Side chains at the interface of a nanobody and a methyltransferase

The target is a class I SAM-dependent methyltransferase from Burkholderiaceae: MDKAEFDSFADEYLALHTKNISASGEGPAFFAEYKIRDIAEEMERRNAVPARMLDFGAGVGTSVPWVRQYLPAAQLTCADVSERSLELAKSRFADDARFVHFDGRTLPFEPGEFDLAYAMCVFHHIDHAEHVSLLRELHRVVGARGTLVIFEHNPYNPLTVRAVNTCEFDVNARLITASRMQRACRDAGFTDVQVRYRIFFPHALAALRPLEKYLTHVPLGAQYAVYATGA

The starting binder is a nanobody of 121 residues: EVQLVESGGGVVQPGGSLRLSCAASGFTVSKGIMSWVRQAPGKGPEWVSYIFGLLGTTRYADSVKGRFTISRDNSKNTLYLQMNSLRPEDTALYYCAKPVRRGWNEVYWLSSQGTLVTVSS

Predicted structure:
């Protein structure tokens, strides 16, 4: 996907994504909050709360307010290939994060610059042949004791597959199994690559969501999270 | 308006105990980082303990581990420091603090005014 195509895509993606997520009864803000809470809670459990974070493929910055809420001391850098998306994100969140454009191949950061990098539903827009090279860049920038977190749609959840298949804006998306993502992370040099399944209950059943913490190894959640450690 | 008001200081004999409180308003203690800091006479400030996160993780300076306990009461929006087995070297002005963001890369600490703890015979 070239830069101009992604810029146009960003404006339409938010509108279409909101429409298509409504099958779960939740908007994009819920999914961003859910993912950031997940990172914050897991990294607290590991006694490894990050001080320097990278949002890889940050888009219009939907994660930014949630990082400020749940990880208020962390320095956040948002990186994306789309200058238009970053301009929109900066217009909304200039005091809350740093916004950095990159060419889609090489991250303009030093090795070990971040304690944690995360990618929220980014890799299904990237050609599968490019996954390992980009994951190597992420491995370089988080360093030996850093953490990478990847959230993606679970192709084994039928409601997720239906929502993605009916979304015109995601026409270039290719769903990635958790096993394929794990292999790509290992090929890129990450160790201790763990999968957790997320988002089992739609909004109509939101009262049951406290039970989801007991279901993280059941492969039926609408999304999964991969937690990987550098060397 | 964010405010931090501490209380519970005083004079205590060596081996005694005190409980410090820090009442917060204008924000929620359960969602961020809250810290106790002390400043002994003639010395710079020293962090004592902090509590943070959704799980309430705590950390302590080596000089107070096993003797001091930080906690928070979310229903009262209040931070506590239980200080046991007090020693003369614990004599200091104690205050609570929280981080405040001034920009994407700048965090400063907002603190209360402080309460004096004196450990003396």
């Amino acid at each position: 996907m070239d830069k101009a195509e992604f810029d146009s895509f960003a404006d339409e993606y938010l509108a279409l994504h909101t429409k298509n997520i409504s099958a779960s009864g939740e908007g994009p803000a819920f999914f961003a909050e859910y993912k950031i809470r997940d990172i914050a809670e897991e990294m607290e459990r590991r006694n490894a709360v990050p001080a320097r974070m990278l949002d890889f493929g940050a888009g219009v910055g939907t994660s930014v307010p949630w990082v400020r809420q749940y990880l208020p001391a962390a320095q956040l850098t948002c990186a994306d290939v789309s200058e238009r998306s970053l301009e929109l994100a900066k217009s909304r969140f200039a005091d809350d994060a740093r916004f950095v454009h990159f060419d889609g191949r090489t991250l303009p950061f030093e090795p070990g610059e971040f304690d944690l990098a995360y990618a929220m539903c980014v890799f299904h827009h990237i050609d599968h042949a490019e996954h390992v090279s980009l994951l190597r860049e992420l491995h370089r920038v988080v360093g030996a004791r850093g953490t990478l977190v990847i959230f993606e749609h679970n192709p084994y959840n039928p409601l997720t597959v239906r929502a993605v298949n009916t979304c015109e804006f995601d026409v270039n998306a290719r769903l990635i199994t958790a096993s394929r993502m794990q292999r790509a992370c290992r090929d890129a040099g990450f160790t201790d690559v763990q999968v957790r399944y997320r988002i089992f209950f739609p909004h109509a059943l939101a009262a049951l969501r406290p039970l989801e913490k007991y279901l993280t190894h059941v492969p039926l959640g609408a999304q999964y999270a991969v937690y990987a450690t550098g060397a | 308006e964010v405010q931090l008001v501490e209380s519970g200081g005083g004079v205590v004999q060596p081996g005694g105990s005190l409980r410090l409180s820090c009442a917060a308003s204008g924000f929620t203690v359960s969602k961020g980082i809250m810290s106790w800091v002390r400043q002994a006479p003639g010395k710079g400030p020293e962090w004592v303990s902090y509590i943070f996160g959704l799980l309430g993780t705590t950390r302590y300076a080596d000089s107070v581990k096993g003797r001091f306990t930080i906690s928070r009461d979310n229903s009262k929006n209040t931070l506590y420091l239980q200080m046991n087995s007090l020693r003369p070297e614990d004599t200091a002005l104690y205050y609570c603090a929280k981080p405040v963001r001034r920009g994407w890369n700048e965090v400063y600490w907002l603190s209360s005014q402080g309460t004096l703890v004196t450990v003396s015979s």

The site on the target includes a helix bearing Glu44, the following loop with Asn47 and Val49, the stretch from Arg68 to Leu76, and the acidic pair Asp95 and Asp96. Both chains are numbered sequentially, without an antibody scheme. All structures and binding outcomes here come from computation rather than measurement. Each variant is made from, and compared with, the best design so far, called the template.

Problem: Are alanine in place of Gly53 and tyrosine in place of Arg101 likely to reinforce the interaction?

Solution: No, they are predicted to undermine it, and the template stays. Binder Arg101 hydrogen-bonds to the backbone of target Pro72 and Ala74, despite lying against the target's positive Arg68. The variant cannot be placed reliably, and neither substitution can be blamed alone.

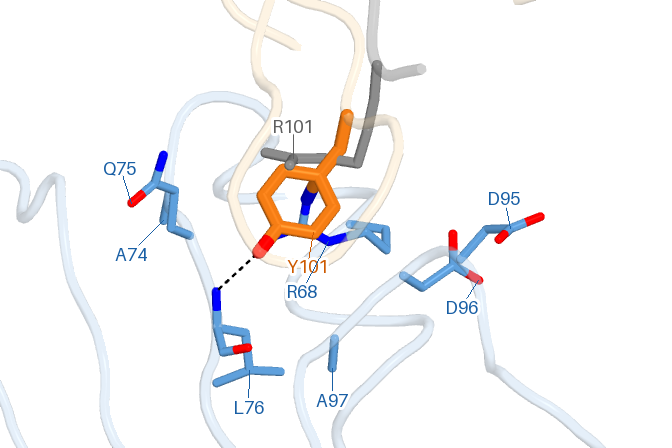
Tyrosine (orange) in place of Arg101 (gray), with target residues including Arg68, Ala74 and Asp96 in blue. Only one of the repeated predictions is pictured each time, with dashes for its possible hydrogen bonds; the discussion ignores those that don't recur across predictions.

Problem: Where does the variant with arginine in place of Gly103 stand relative to the template?

Solution: It is ahead in predicted binding and becomes the template. Both glycine and arginine only graze target Asp95, so direct contacts do not explain the gain. Longer-range attraction to that acidic patch may contribute.

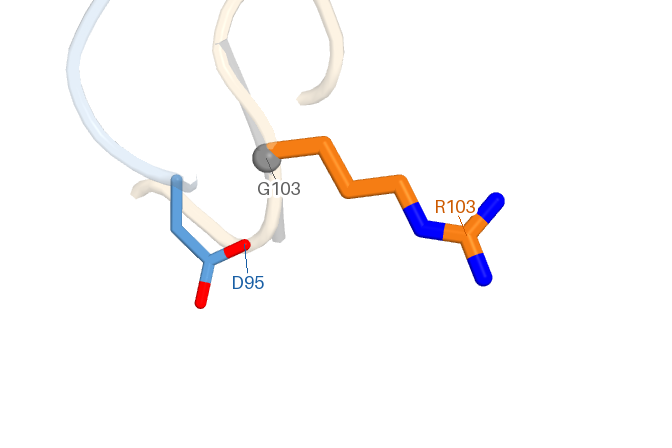
Arginine in place of Gly103, beside target Asp95.

Problem: Is affinity lost or gained with arginine in place of Gly32 and aspartate in place of Trp104?

Solution: Much predicted affinity is lost, and the pair is dropped. Binder Gly32 only brushes target Pro72, while Trp104 rests against target Gln75, Ala97 and Arg98 and shares a backbone hydrogen bond with Asp95. No dependable pose emerges. Aspartate may be repelled by the acidic patch, or arginine may crowd Pro72.

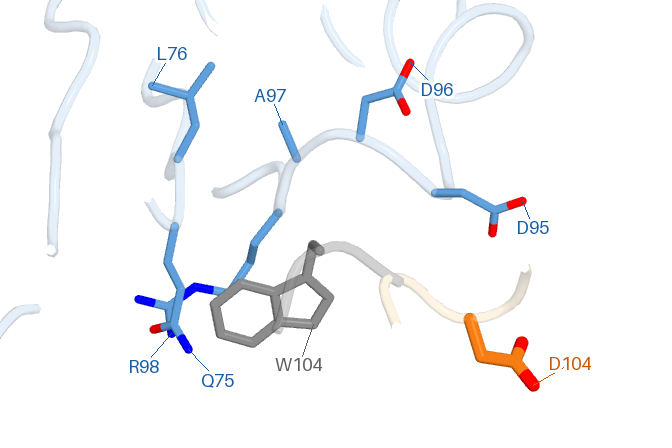
Aspartate in place of Trp104, laid onto the template's pose near target Gln75, Asp95 and Arg98.

Problem: Is serine in place of Arg59 tolerated without loss of affinity?

Solution: Yes, modelled affinity even improves, and serine is kept. Arginine hydrogen-bonds to target Asn47, whereas serine rests against it. Binder Ile33 and Tyr50 now reach target Val49, and binder Phe52 meets Asn47. Meanwhile binder Lys31 leaves target Gln69, and binder Arg101 loses its packing with target Arg68 and its bond to Pro72. The smaller side chain may let the nanobody settle toward the Asn47 loop.

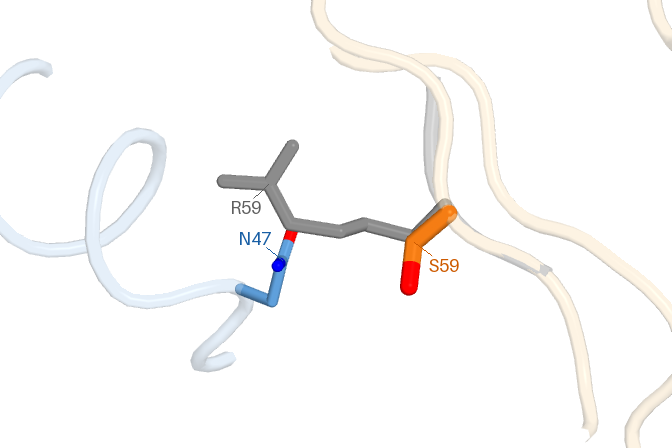
Serine in place of Arg59 beside target Asn47, with the old binder laid onto the new pose.

Problem: Is binding likely to be strengthened by tyrosine in place of Arg101 and aspartate in place of Asn105?

Solution: No, it is predicted to weaken greatly, so neither is kept. In the template, Arg101 bonds to the backbone of target Ala74, and the backbone of binder Asn105 bonds to target Gln75. The variant has no trustworthy pose. Making the loop more negative near the target's aspartates is a plausible cause.

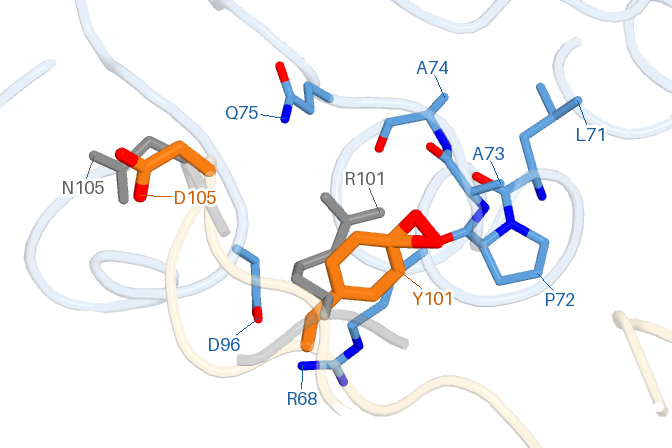
Tyrosine in place of Arg101 and aspartate in place of Asn105, with target Ala74, Gln75 and Asp96.

Problem: How does a variant with arginine in place of both Gly53 and Trp104 compare with the template?

Solution: It comes out ahead in computed binding, and both substitutions carry forward. Gly53 scarcely reaches target Glu44, whereas Arg53 hydrogen-bonds to the backbone of target Gln69. Arg104 gives up the tryptophan's contacts and merely skims target Asp95. Neighbouring binder Asn105, however, gains bonds to the backbones of target Leu76 and Asp95, and packing against Asp96. This comparison alone cannot divide the credit.

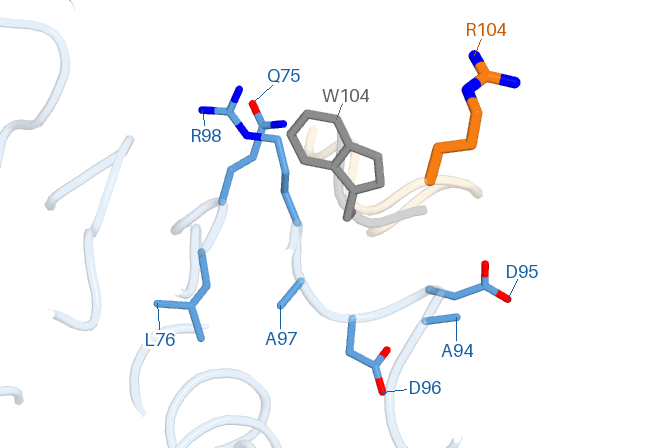
Arginine in place of Trp104, with target Gln75, Leu76 and Ala94 through Arg98.

Problem: Does restoring tryptophan in place of Arg104 lose or gain affinity?

Solution: Neither is predicted, so arginine stays. Tryptophan regains target Gln75, Ala97, Arg98 and the Asp95 backbone bond, and binder Trp109 meets target Ala73. Binder Asn105 loses its bonds to target Gln75 and Leu76, which may offset this. The tie suggests that the preceding gain owes more to position 53.

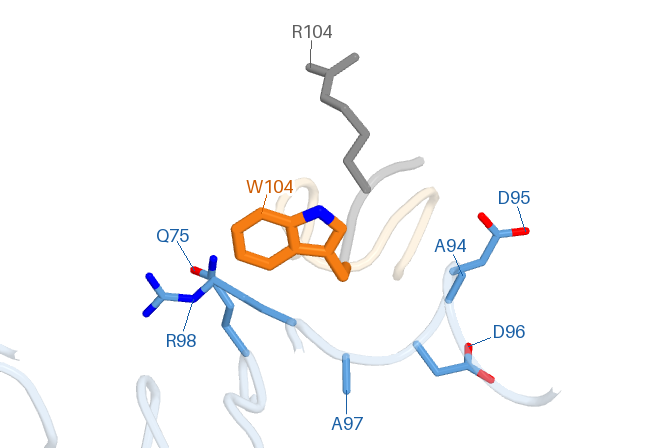
Tryptophan in place of Arg104, with target Gln75, Asp95, Ala97 and Arg98.

Problem: Can the binder take serine in place of Arg101 without losing affinity?

Solution: No, predicted affinity falls sharply, and the template stands. Arg101's only notable contact here is with the like-charged target Arg68, and the variant cannot be placed with confidence, so contacts leave the loss unexplained. Arginine may support the loop's shape or complement target Asp95 and Asp96.

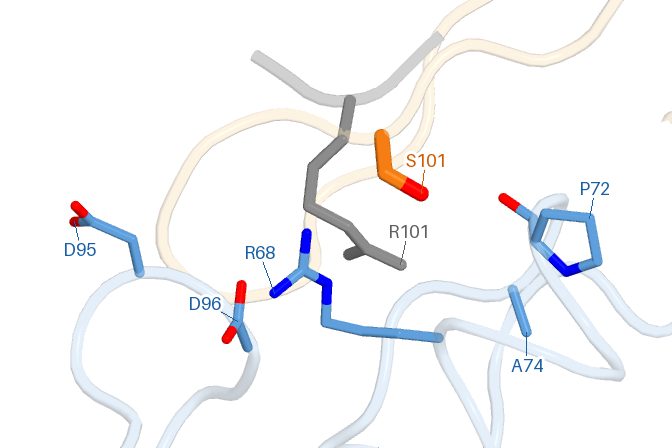
Serine in place of Arg101, laid onto the template's pose near target Arg68, Ala74 and Asp96.

Problem: Is alanine in place of Arg53 likely to reinforce the interaction?

Solution: No, it is expected to leave it much as it is, and the template is unchanged. Alanine trades the bond to the backbone of target Gln69 for a glancing contact with Glu44. That bond therefore seems dispensable, and simply having something less flexible than glycine may matter more.

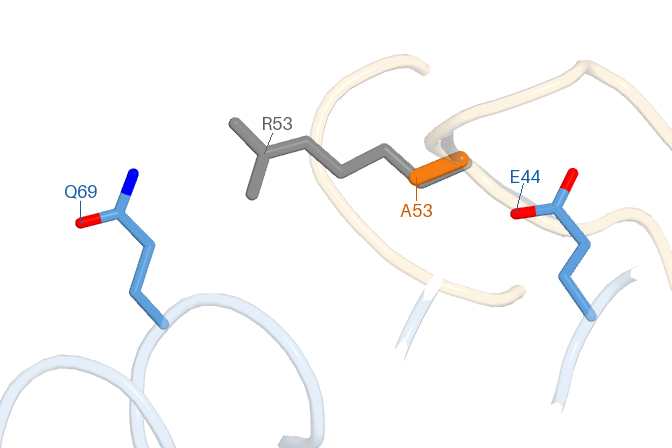
Alanine in place of Arg53, with target Glu44 and Gln69.

Problem: Where do arginine in place of Phe52 and alanine in place of Pro99 leave the binder?

Solution: They leave it far behind the template in predicted binding and are discarded. Phe52 nestles against target Glu44, Asn47, Ala48 and Val49, and binder Pro99 against target Pro72 and Ala73. The variant lacks a reliable pose. Losing either ring could remove close packing.

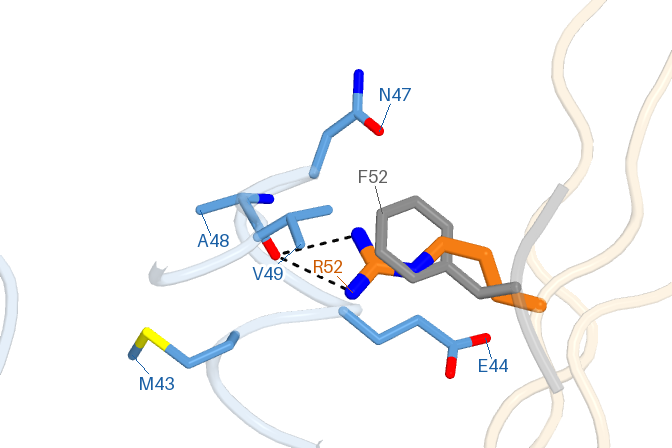
Arginine in place of Phe52, with target Glu44, Asn47, Ala48 and Val49.

Problem: Does affinity rise or fall with arginine in place of Phe52 and phenylalanine in place of Asn105?

Solution: Computed affinity falls steeply, and neither is retained. Besides the Phe52 packing, this pair disturbs Asn105, which bonds to target Gln75, Leu76 and Asp95 and lies against Asp96 and Ala97. A phenyl ring cannot replace the amide's bond to Leu76, but with two substitutions and no convincing pose, the cause stays uncertain.

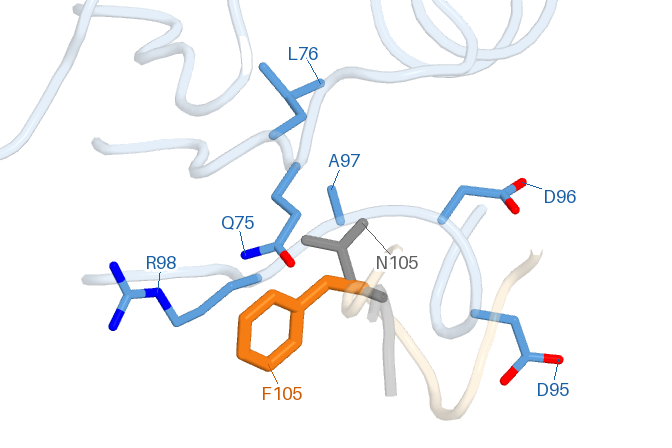
Phenylalanine in place of Asn105, with target Gln75, Leu76 and Asp95 through Arg98.

Problem: Is tyrosine in place of Arg101 tolerated on its own?

Solution: No, a large loss of affinity is predicted, and arginine remains. Removing a positive charge beside target Arg68 might look helpful, yet no dependable pose results. Since both small serine and bulky tyrosine fare badly, arginine's charge or flexible reach probably matters more than size.

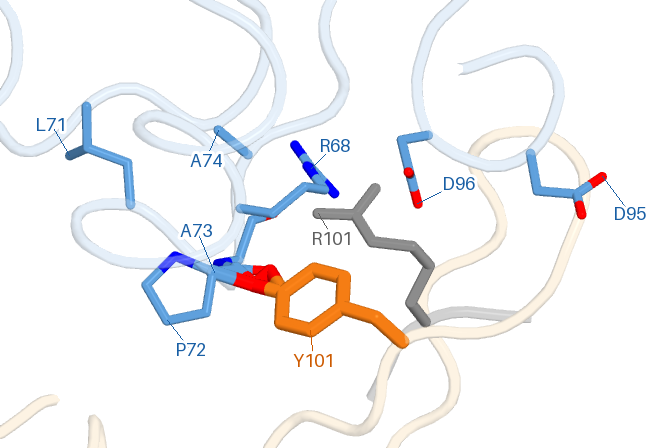
Tyrosine in place of Arg101, with target Arg68, Pro72, Ala74 and Asp96.

Problem: Are valine in place of Gly32 and proline in place of Arg53 likely to strengthen binding?

Solution: Yes, stronger binding is predicted, and this becomes the template. Valine lightly touches target Pro72, where glycine has no lasting contact. Proline gives up the bond to target Gln69 and just grazes Glu44. Binder Leu54 gains packing against target Glu44, as does binder Arg101 against target Asp96. Stiffer loops may position these residues better, though neither substitution is tested alone.

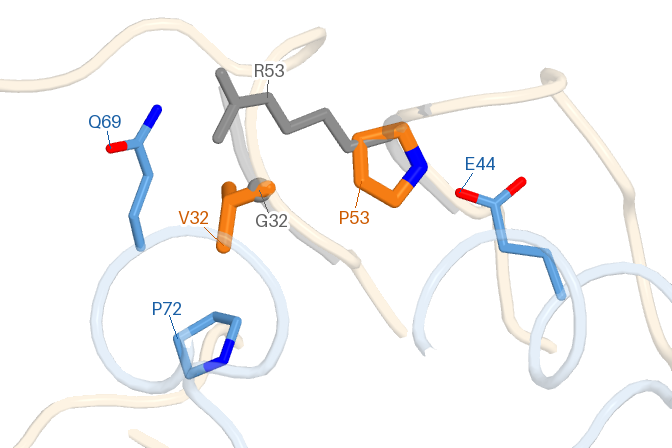
Proline in place of Arg53 and valine in place of Gly32, with target Glu44, Gln69 and Pro72.

Problem: Where does a variant with isoleucine in place of Phe52 and tyrosine in place of Asn105 stand?

Solution: It is far behind in modelled binding, and the template holds. No reliable pose is found. Branched isoleucine may fit target Glu44 and the Asn47 loop less well than a flat ring, or tyrosine may be too large to preserve the bonds to target Gln75, Leu76 and Asp95.

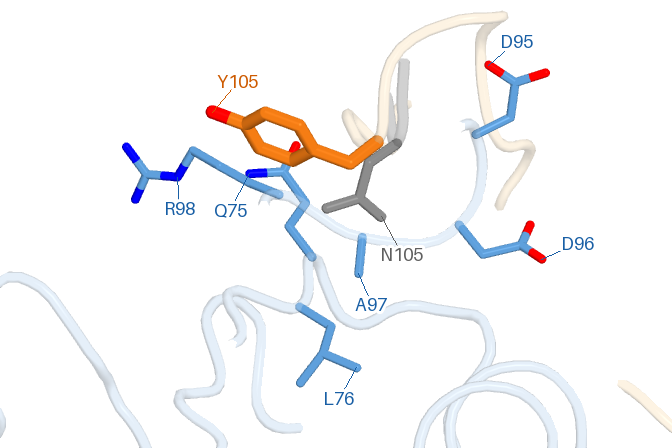
Tyrosine in place of Asn105, with target Gln75, Leu76, Asp95 and Asp96.

The best design overall carries Val32, Pro53, Ser59, Arg103 and Arg104. Its interface is confidently modelled, and it is predicted to bind far better than the start: EVQLVESGGGVVQPGGSLRLSCAASGFTVSKVIMSWVRQAPGKGPEWVSYIFPLLGTTSYADSVKGRFTISRDNSKNTLYLQMNSLRPEDTALYYCAKPVRRRRNEVYWLSSQGTLVTVSS

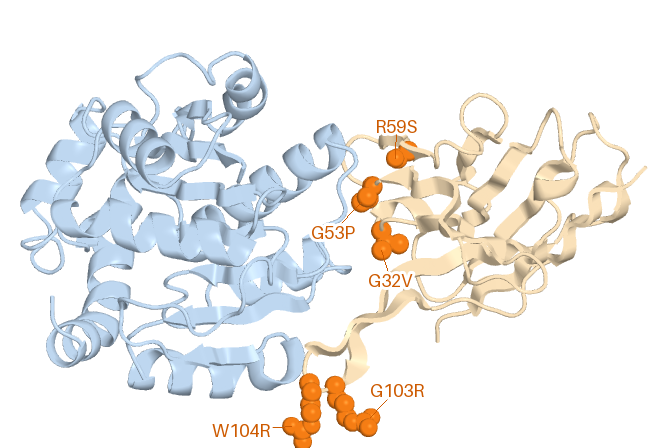
The final complex, with the target pale blue, the binder pale orange and side chains that differ from the start as orange spheres.

The predictions favor a binder that spans both sides of this site. On one side, binder Leu54 and Leu55 lie along the target helix and offer backbone hydrogen bonds to its Glu44, while binder Ile33, Tyr50 and Phe52 gather around target Val49. A small serine at binder position 59 suits target Asn47 better than arginine does. On the other side, binder Pro99 and Val107 cover target Pro72, Ala73 and Gln75. Binder Arg101 reaches target Ala74 and Asp96, and the compact, polar binder Asn105 bridges target Gln75, Leu76 and Asp95.

The clearest predicted requirement is arginine at binder position 101. Arginine is also favored at 103, as is valine at 32 together with proline at 53, while 104 accepts tryptophan or arginine. The predictions argue against aspartate at 104 or 105, aromatic rings at 105, and replacing Phe52, although each of those cautions rests on paired substitutions.